# Changing an antibody against FliT

The target is the flagellar protein FliT from Burkholderiaceae: MNSRELAASLLTLSLSIERAALEADWLEAARLGEERSPLLMLLTADADDETRDIARRIQAINESVLTMAAIGKDELQTEYRVAMSRTNATKEYHRIAML

The starting binder is an antibody Fv: VH: EVQLQESGPGLVQPSQSLSITCTVSGFSLTSSVVHWVRQSPGKGLEWLGVIYVNGTTEYNAAFISRLSISKDNSKSQVFFKMNSLQTNDTAIYFCVRGRRRGNEMAYWGQGTLVTVSA VL: DVLMTQTPLSLPVSLGDQASISCRSSQTLLDEYGKTLLEWYLQKPGQSPKLLIYKVSNRYSGVPDRFSGSGSGTDFTLKISRVEAADLGVYYCFQRTFKTKTFGGGTKLEIK

Co-folded model of the target and the binder:
């Protein structure tokens, strides 16, 4: 998988996570996050401008999802917030966006 | 226990606006989606729109020019407003909560009959 | 908008019979993520509709396993293996694959 194929896959997964959150399907959002996480680790510091633009879109999507998780007290929203805070996912997305 | 209750005007004159309030209990609007559906003898069931967790909406294209859905999370209320009513808008109007893990229409209110008559 | 056509409009049965209800969409129900969001609802007289099946073939909580959904593309089927009195009413298919969600016209399951 080349860098552009990887970036496209990450964007598709991220949009799917946002749709799941929008529809209050937090278990699906978490499942998709588990699929996405290892792919994020494959991005490199030498990414091109198009890949960096996609990374910034992914960061905006993550902020949107975390905002939706934070506005509610439902057990599934809380579990999602806890799972995200236990990973380096937010730091990794920020690192990628700064490439 | 999840409950949804629609409160509407009953009778509306043509060309006027319809306002229905859906009051919910047993769940939070910050954790669920709410749909609006109507049922009439001539058209059966029609999906009208949905309001998502974050307050964004999607509408049936046939109604988008005259329909507005909003909510107040702290009051546990969803608001339905439709302008320019005609007699063929006579129907039972339902608010519907999505399934716990999604958007499927699992929890329905009783519905409120709205009659549009001159 | 996607037109959903159900057949038959009326399905008379005897209790214990197998029943089969067809739903056909005017276009392939496949979104940009590869998902087919096709659902079945039952409305009993004087009641609100109840969710039976979602994502083509998944039974909602509490729905007996005598209900099964299948299909792909434009052709979808609900089967009831042994009809009980509690199963009588009007069945609706519903698609939410696209932005405007649409119901089928309904199929009335009734006693012969």
């Amino acid at each position: 998988m080349n860098s552009r194929e990887l970036a496209a896959s990450l964007l598709t997964l991220s949009l799917s996570i946002e749709r799941a959150a929008l529809e209050a399907d937090w278990l699906e959002a978490a499942r998709l996050g588990e699929e996405r996480s290892p792919l994020l680790m494959l991005l490199t510091a030498d990414a091109d401008d198009e890949t960096r633009d996609i990374a910034r879109r992914i960061q905006a999507i993550n902020e949107s999802v975390l905002t939706m998780a934070a506005i509610g007290k439902d057990e599934l929203q809380t579990e999602y917030r806890v799972a995200m805070s236990r990973t380096n996912a937010t730091k990794e997305y920020h690192r990628i966006a700064m490439l | 226990e999840v409950q949804l209750q629609e409160s509407g005007p009953g009778l509306v004159q043509p060309s006027q606006s319809l306002s229905i309030t859906c009051t919910v209990s047993g769940f939070s609007l910050t954790s669920s989606v709410v749909h609006w559906v109507r049922q009439s003898p001539g058209k059966g069931l029609e999906w009208l729109g949905v309001i998502y967790v974050n307050g964004t909406t999607e509408y049936n294209a046939a109604f988008i020019s005259r329909l507005s859905i909003s909510k107040d999370n702290s009051k546990s209320q969803v608001f339905f407003k439709m302008n320019s009513l005609q007699t063929n808008d006579t129907a039972i109007y339902f608010c519907v909560r999505g399934r716990r893990r999604g958007n499927e229409m699992a929890y329905w209110g009783q519905g409120t009959l709205v009659t549009v008559s001159a | 908008d996607v037109l959903m056509t159900q057949t038959p409009l009326s399905l008379p049965v005897s209790l214990g019979d197998q029943a089969s209800i067809s739903c056909r969409s005017s276009q392939t129900l496949l979104d940009e993520y590869g998902k087919t969001l096709l659902e079945w609802y039952l409305q009993k007289p004087g009641q609100s509709p109840k969710l039976l099946i979602y994502k083509v073939s998944n039974r909602y909580s509490g729905v007996p396993d005598r209900f099964s959904g299948s299909g792909s593309g434009t052709d979808f089927t609900l089967k009831i293996s042994r009809v009980e009195a509690a199963d009588l009413g009007v069945y609706y298919c519903f698609q939410r694959t696209f932005k405007t969600k649409t119901f089928g016209g309904g199929t009335k399951l009734e006693i012969k």

The site spans a largely helical stretch of FliT from Thr12 to Glu28 and another from Met68 to Gln77, with loop residues in both. Numbering runs sequentially along each chain, not by an antibody scheme. Nothing here is measured: all structures and outcomes are computed predictions.

## Heavy-chain V53I

Q: Heavy-chain Val53, in CDR-H2, packs against target Ala24. Would you expect V53I to destabilise the complex?

A: No, the complex is predicted to be stabilised, and this becomes the running best. Ile53 rests on target Met68, probably because its extra carbon reaches that hydrophobic side chain.

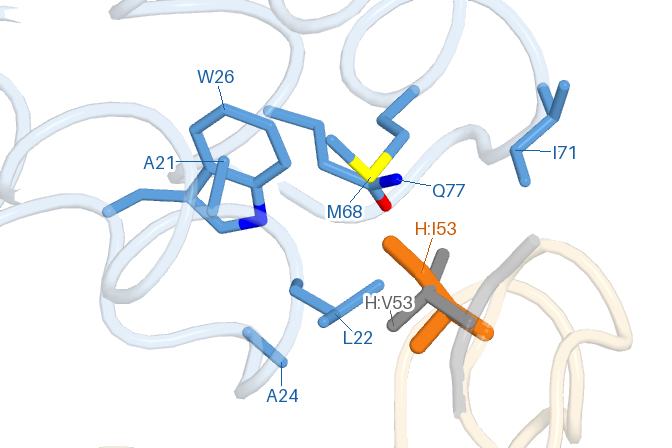
Heavy-chain V53I near target Ala24 and Met68, with the old side chain gray, the new one orange and target residues blue. Dashes in these pictures mark polar contacts in a single prediction; the text follows the consensus of the predictions, so the two can differ.

## Heavy-chain I53L, R100G and G102T

Q: Heavy-chain Ile53 touches target Met68. In CDR-H3, Arg100 meets target Asp74 and Leu76, and Gly102's backbone hydrogen-bonds to target Asp25. Does binding survive I53L, R100G and G102T intact?

A: No, predicted binding weakens sharply. Leu53 shifts to target Ala24 and Trp26, while the Asp74 salt bridge and Asp25 hydrogen bond disappear. Any of these could contribute.

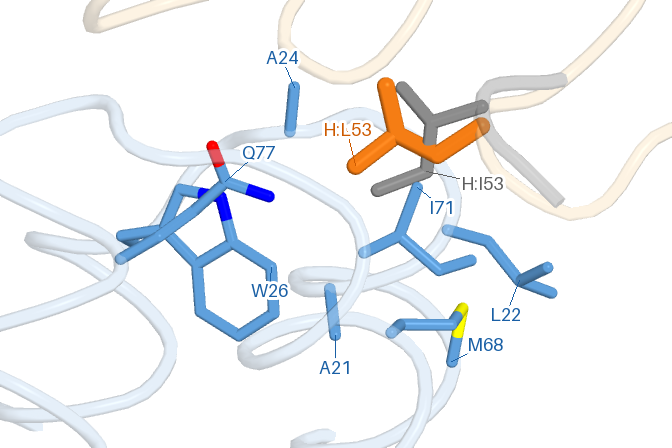
Heavy-chain I53L near target Ala24, Trp26 and Met68.

## Heavy-chain N103F

Q: Heavy-chain Asn103 lies against target Glu23. What happens with N103F?

A: Predicted binding is roughly unchanged, so Asn103 stays. Phenylalanine keeps the contact while a few others shift or lapse, with no evident benefit from the ring.

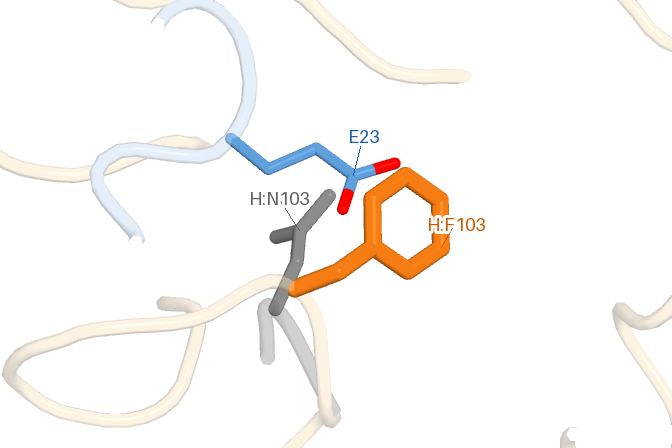
Heavy-chain N103F beside target Glu23.

## Heavy-chain E58Q, R99Y and G102S

Q: Heavy-chain Glu58 forms a salt bridge with target Arg19, Arg99 has no steady partner, and Gly102 bonds to target Asp25. How is binding affected by E58Q, R99Y and G102S?

A: Negatively, the prediction says. Neutral Gln58 loses Arg19, Tyr99 finds no partner, and Ser102 only grazes Asp25. The two lost polar links are plausible causes.

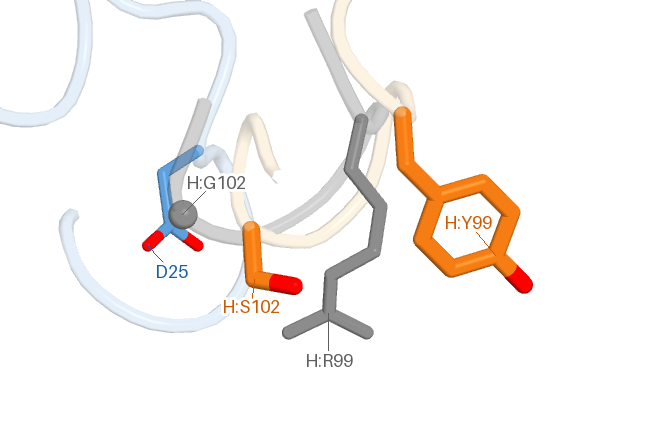
Heavy-chain G102S and R99Y, with target Asp25.

## Heavy-chain Y52F

Q: Heavy-chain Tyr52 packs against target Leu22 and Glu23. Is Y52F favourable or unfavourable?

A: Favourable in the prediction, making this the running best. Phe52 keeps both contacts. Tyrosine's hydrogen bond to target Arg19 in the starting design has already lapsed, so removing the hydroxyl may spare the cost of burying an unpaired polar group.

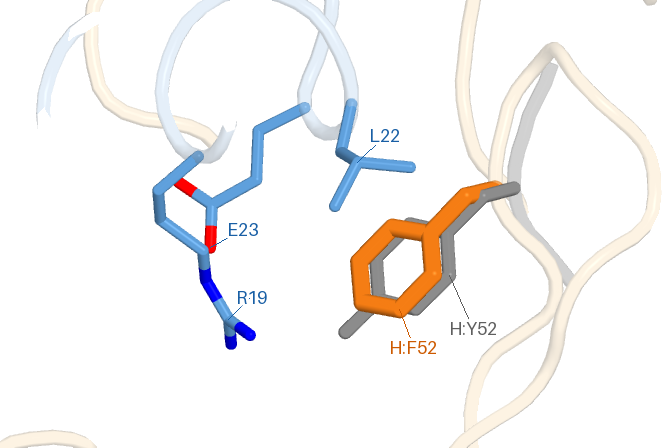
Heavy-chain Y52F near target Arg19, Leu22 and Glu23.

## Heavy-chain F52M

Q: With heavy-chain Phe52 on target Leu22 and Glu23, do you think F52M pushes affinity up or down?

A: Predicted affinity goes down. Met52 touches the same pair, but heavy-chain Gly102 loses its bond to target Asp25. A flexible side chain may brace the interface less well than a ring.

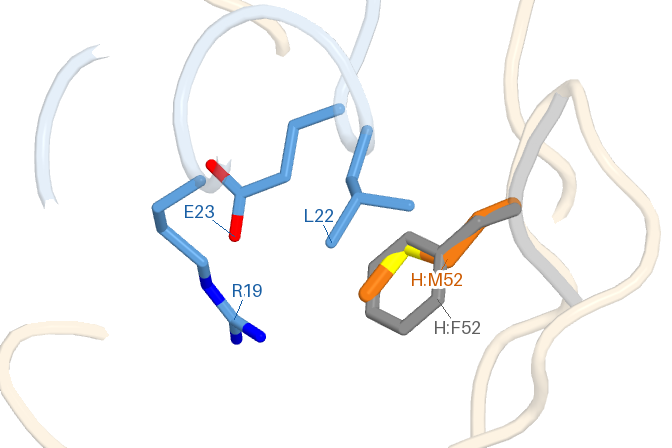
Heavy-chain F52M near target Leu22 and Glu23.

## Light-chain G34S

Q: Light-chain Gly34, in CDR-L1, has no steady target contact. Would you expect G34S to destabilise the complex?

A: No, predicted stability stays about the same, probably because serine finds no partner either. Gly34 stays.

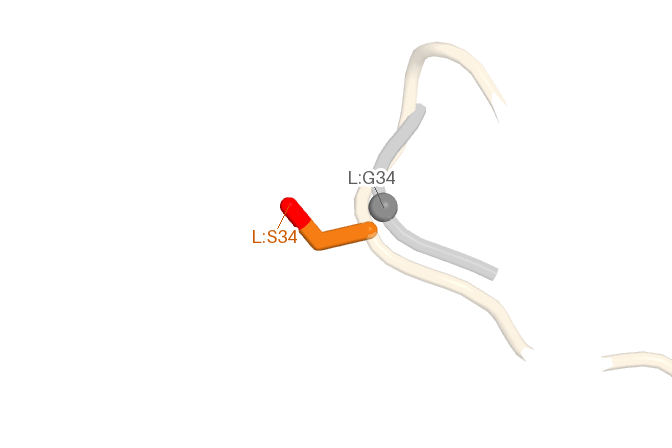
Light-chain G34S, with no target residue close enough to draw.

## Heavy-chain F52D

Q: Heavy-chain Phe52 still covers target Leu22 and Glu23. Does binding survive F52D intact?

A: No, predicted binding is far weaker, and the complex cannot be placed reliably. Contacts are therefore uncertain, but aspartate would remove hydrophobic packing and put a negative charge near Glu23.

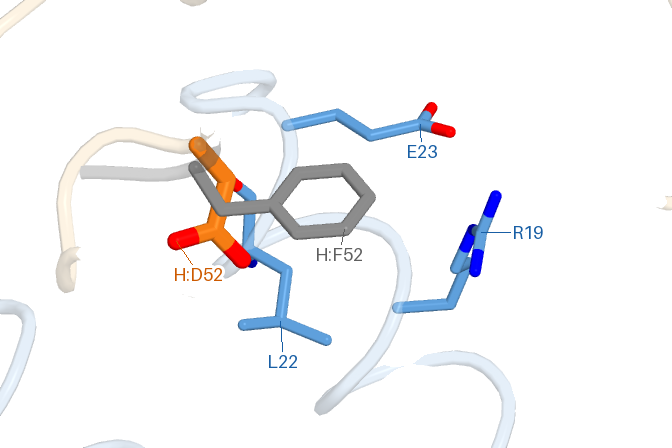
Heavy-chain F52D overlaid on the running best's pose, near target Leu22 and Glu23.

## Heavy-chain G55D

Q: Heavy-chain Gly55 makes no lasting target contact. What happens with G55D?

A: Very little, according to the prediction, and Gly55 stays. Asp55 also lacks a partner, which probably explains why this charge is tolerated.

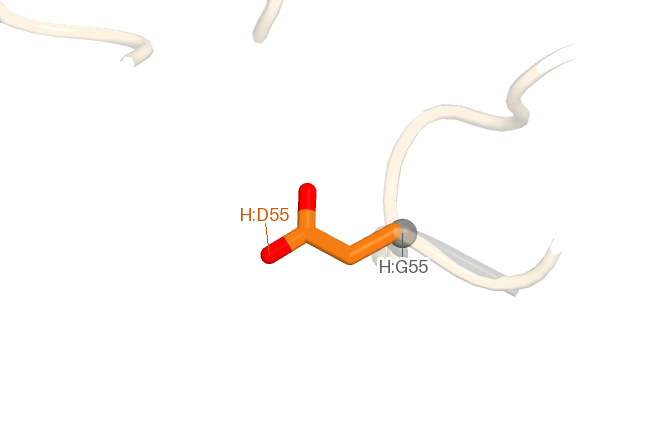
Heavy-chain G55D, with no target residue within drawing range.

## Heavy-chain T30S, I53S and G102H

Q: Heavy-chain Thr30, in CDR-H1, packs on target Ile71 and bonds through its backbone to target Gln77. Ile53 and Gly102 hold target Met68 and Asp25. How is binding affected by T30S, I53S and G102H?

A: Very negatively, as modelled. All three replacements merely brush the target, and heavy-chain Ser31 loses its contacts too. The serines probably offer too little hydrophobic surface, though histidine may share the blame.

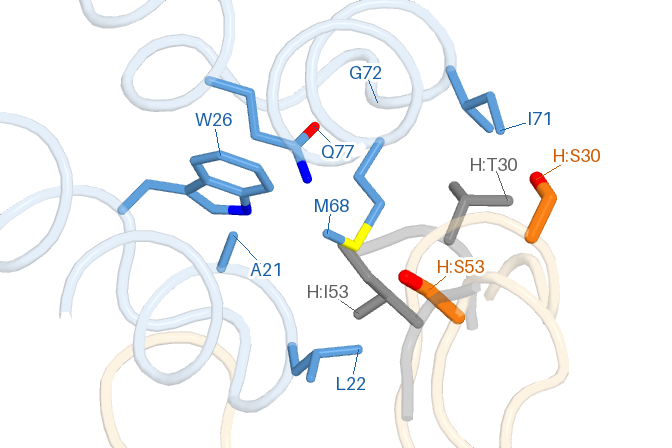
Heavy-chain I53S and T30S near target Met68, Ile71 and Gln77.

## Heavy-chain S31Y, E58S and G102S

Q: Heavy-chain Ser31 touches target Asp74 and hydrogen-bonds to target Gln77, while Glu58 and Gly102 hold target Arg19 and Asp25. Are S31Y, E58S and G102S favourable or unfavourable?

A: Strongly unfavourable in the prediction. Tyr31 still touches Asp74, but the links to Gln77, Arg19 and Asp25 all go, and their combined loss is the likely cause.

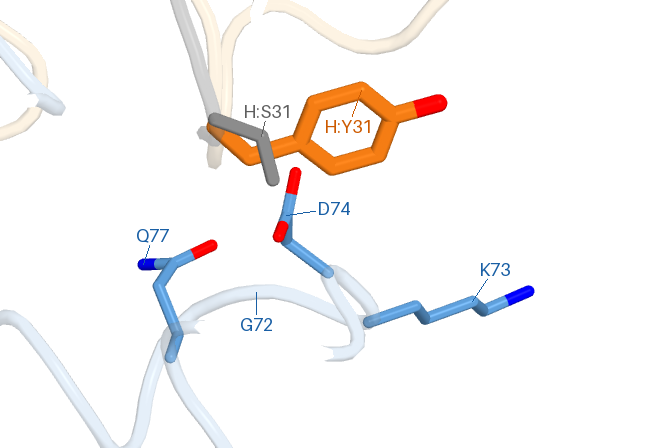
Heavy-chain S31Y near target Asp74 and Gln77.

## Heavy-chain T30A, F52W and E58D

Q: Heavy-chain Thr30 meets target Ile71 and Gln77, Phe52 target Leu22 and Glu23, and Glu58 target Arg19. Do T30A, F52W and E58D push affinity up or down?

A: Predicted affinity falls steeply. Ala30 and Trp52 keep their partners, but Asp58 loses the salt bridge. Aspartate may be too short despite its charge, and tryptophan's bulk could also matter.

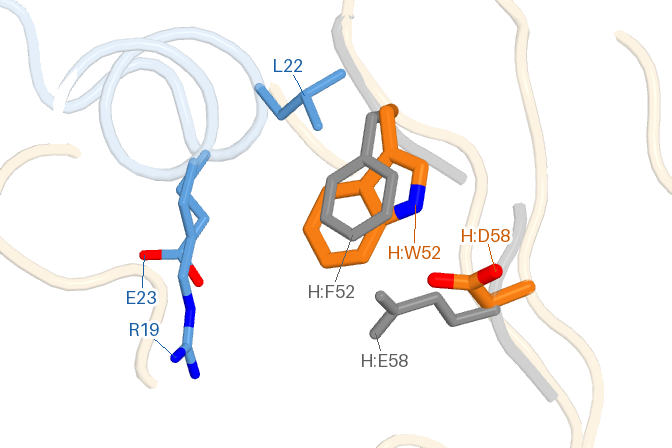
Heavy-chain F52W and E58D near target Arg19, Leu22 and Glu23.

## Heavy-chain S31M, G102P and N103Y

Q: Heavy-chain Ser31 contacts target Asp74 and Gln77, Gly102 target Asp25, and Asn103 target Glu23. Would you expect S31M, G102P and N103Y to destabilise the complex?

A: Yes, it is likely destabilised, and by a lot. Met31 keeps only Asp74, while Pro102 and Tyr103 lose steady contact. Proline's missing backbone NH may be part of the reason.

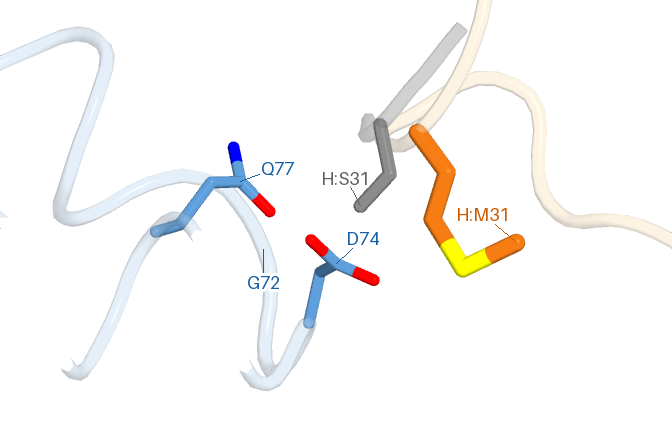
Heavy-chain S31M near target Asp74 and Gln77.

## Heavy-chain N54L

Q: Heavy-chain Asn54 rests against target Met68. Does binding survive N54L intact?

A: No, predicted binding is much weaker. Leu54 adds contacts with target Thr67 and Ile71, but heavy-chain Val33 and Phe52 lose target Glu23, and Gly102 loses target Asp25. Leucine may gain its local packing by shifting the rest of the interface.

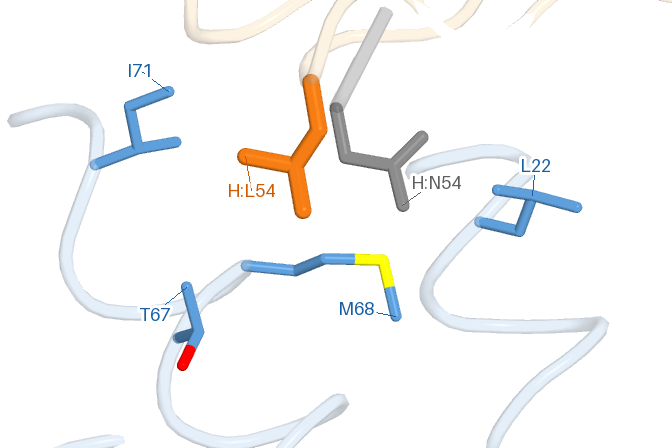
Heavy-chain N54L near target Thr67, Met68 and Ile71.

## Heavy-chain S32L, V33T and E104T

Q: Heavy-chain Ser32 grazes target Ala24, Val33 packs on target Glu23, and Glu104 has no steady partner. What happens with S32L, V33T and E104T?

A: Predicted binding improves, and all three join the running best. The contacts are essentially unchanged and don't explain the gain. A polar threonine beside Glu23, or less negative charge near an acidic patch, might help, but no change is tested alone.

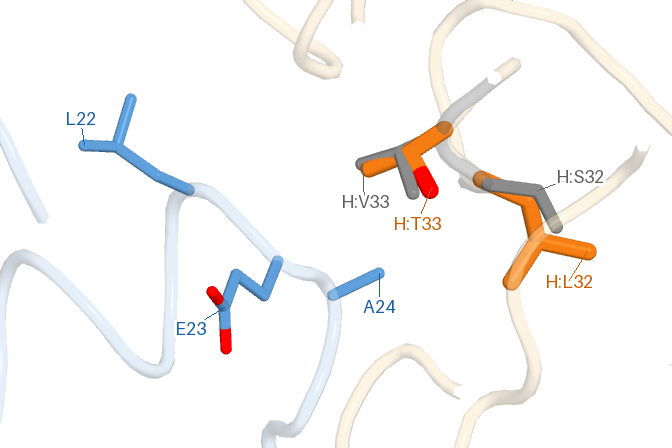
Heavy-chain V33T and S32L near target Glu23 and Ala24.

## Heavy-chain T30S, I53P and G102K

Q: Heavy-chain Thr30 holds target Ile71 and Gln77, Ile53 target Met68, and Gly102 target Asp25. How is binding affected by T30S, I53P and G102K?

A: The predicted effect is strongly negative. Lys102 keeps the backbone bond and adds a salt bridge to target Glu28. However, Ser30 and Pro53 only skim the target, and heavy-chain Asn54 leaves Met68. Those losses probably outweigh the new bridge.

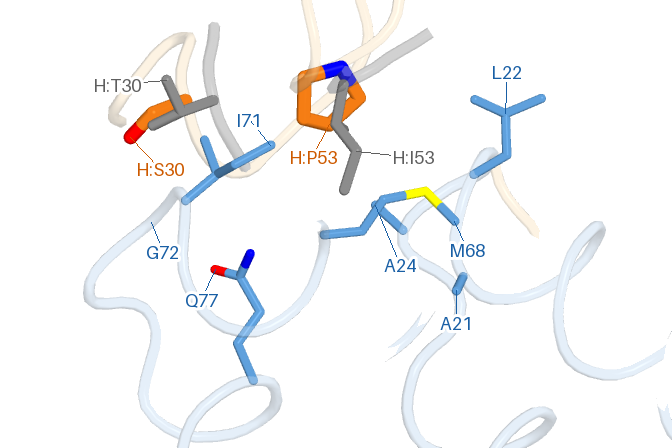
Heavy-chain I53P and T30S near target Met68, Ile71 and Gln77.

## Heavy-chain S31N

Q: Heavy-chain Ser31 sits against target Asp74 and bonds to target Gln77. Is S31N favourable or unfavourable?

A: It is predicted to be highly unfavourable. Asn31 keeps Asp74 but loses the hydrogen bond, as tyrosine and methionine do. Polarity alone seems insufficient, and serine's short reach probably matters.

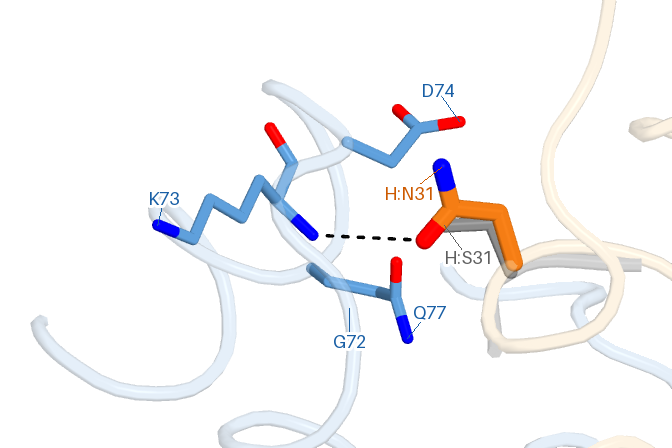
Heavy-chain S31N near target Asp74 and Gln77.

## Heavy-chain F52V, R99F and G102E

Q: Heavy-chain Phe52 covers target Leu22 and Glu23, Arg99 brushes that same Glu23, and Gly102 bonds to target Asp25. Do F52V, R99F and G102E push affinity up or down?

A: Far down, in the prediction. Val52 reaches only Leu22, and Phe99 has no steady partner. Glu102 keeps the backbone bond but sits near the acidic target Asp25 and Glu28. Reduced packing and repulsion may both contribute.

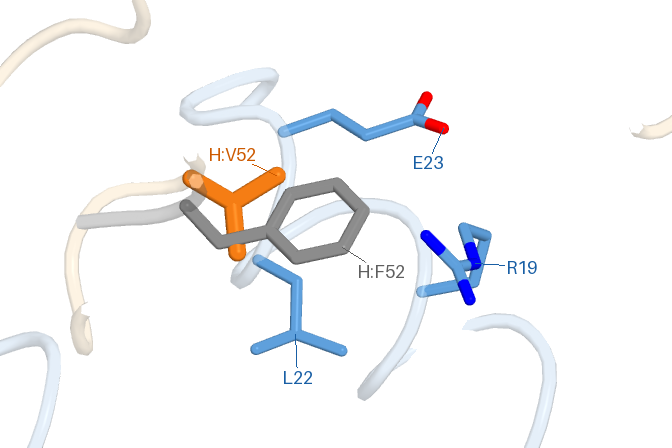
Heavy-chain F52V near target Leu22 and Glu23.

## What FliT wants from a binder

The best design carries heavy-chain S32L, V33T, Y52F, V53I and E104T. It has a confidently modelled interface and is predicted to bind far better than the start.

Its sequence is: VH: EVQLQESGPGLVQPSQSLSITCTVSGFSLTSLTVHWVRQSPGKGLEWLGVIFINGTTEYNAAFISRLSISKDNSKSQVFFKMNSLQTNDTAIYFCVRGRRRGNTMAYWGQGTLVTVSA VL: DVLMTQTPLSLPVSLGDQASISCRSSQTLLDEYGKTLLEWYLQKPGQSPKLLIYKVSNRYSGVPDRFSGSGSGTDFTLKISRVEAADLGVYYCFQRTFKTKTFGGGTKLEIK

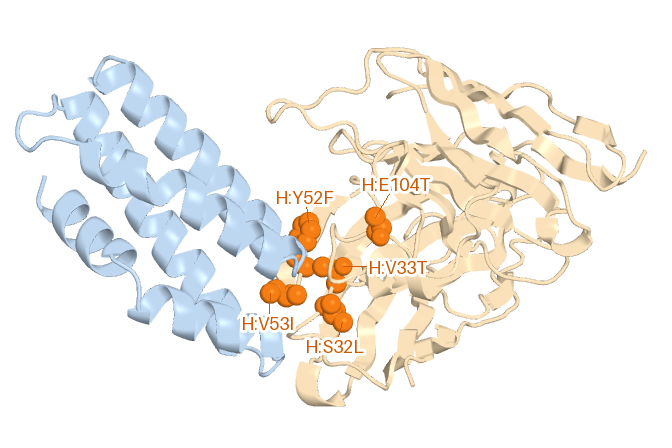
The final complex, with the target pale blue, the binder pale orange and side chains that differ from the start as orange spheres.

The predictions favour hydrophobic packing flanked by well-placed polar links. On the heavy chain, that means phenylalanine at 52 against target Leu22 and Glu23, with isoleucine at 53 and asparagine at 54 on target Met68. Position 31 suits a small serine that bonds to target Gln77.

The favoured design also keeps heavy-chain Thr30 on target Ile71, the Glu58 and Arg100 salt bridges to target Arg19 and Asp74, and Gly102's backbone bond to target Asp25. Evidence for these is less direct, because they only change in groups. Light-chain Tyr33 packs on target Thr12 and Ser16, and light-chain Lys35 pairs with target Glu28.

The predictions argue against aspartate or methionine at heavy-chain 52, larger side chains at 31, and leucine at 54. A new contact is unlikely to help if it costs established ones elsewhere.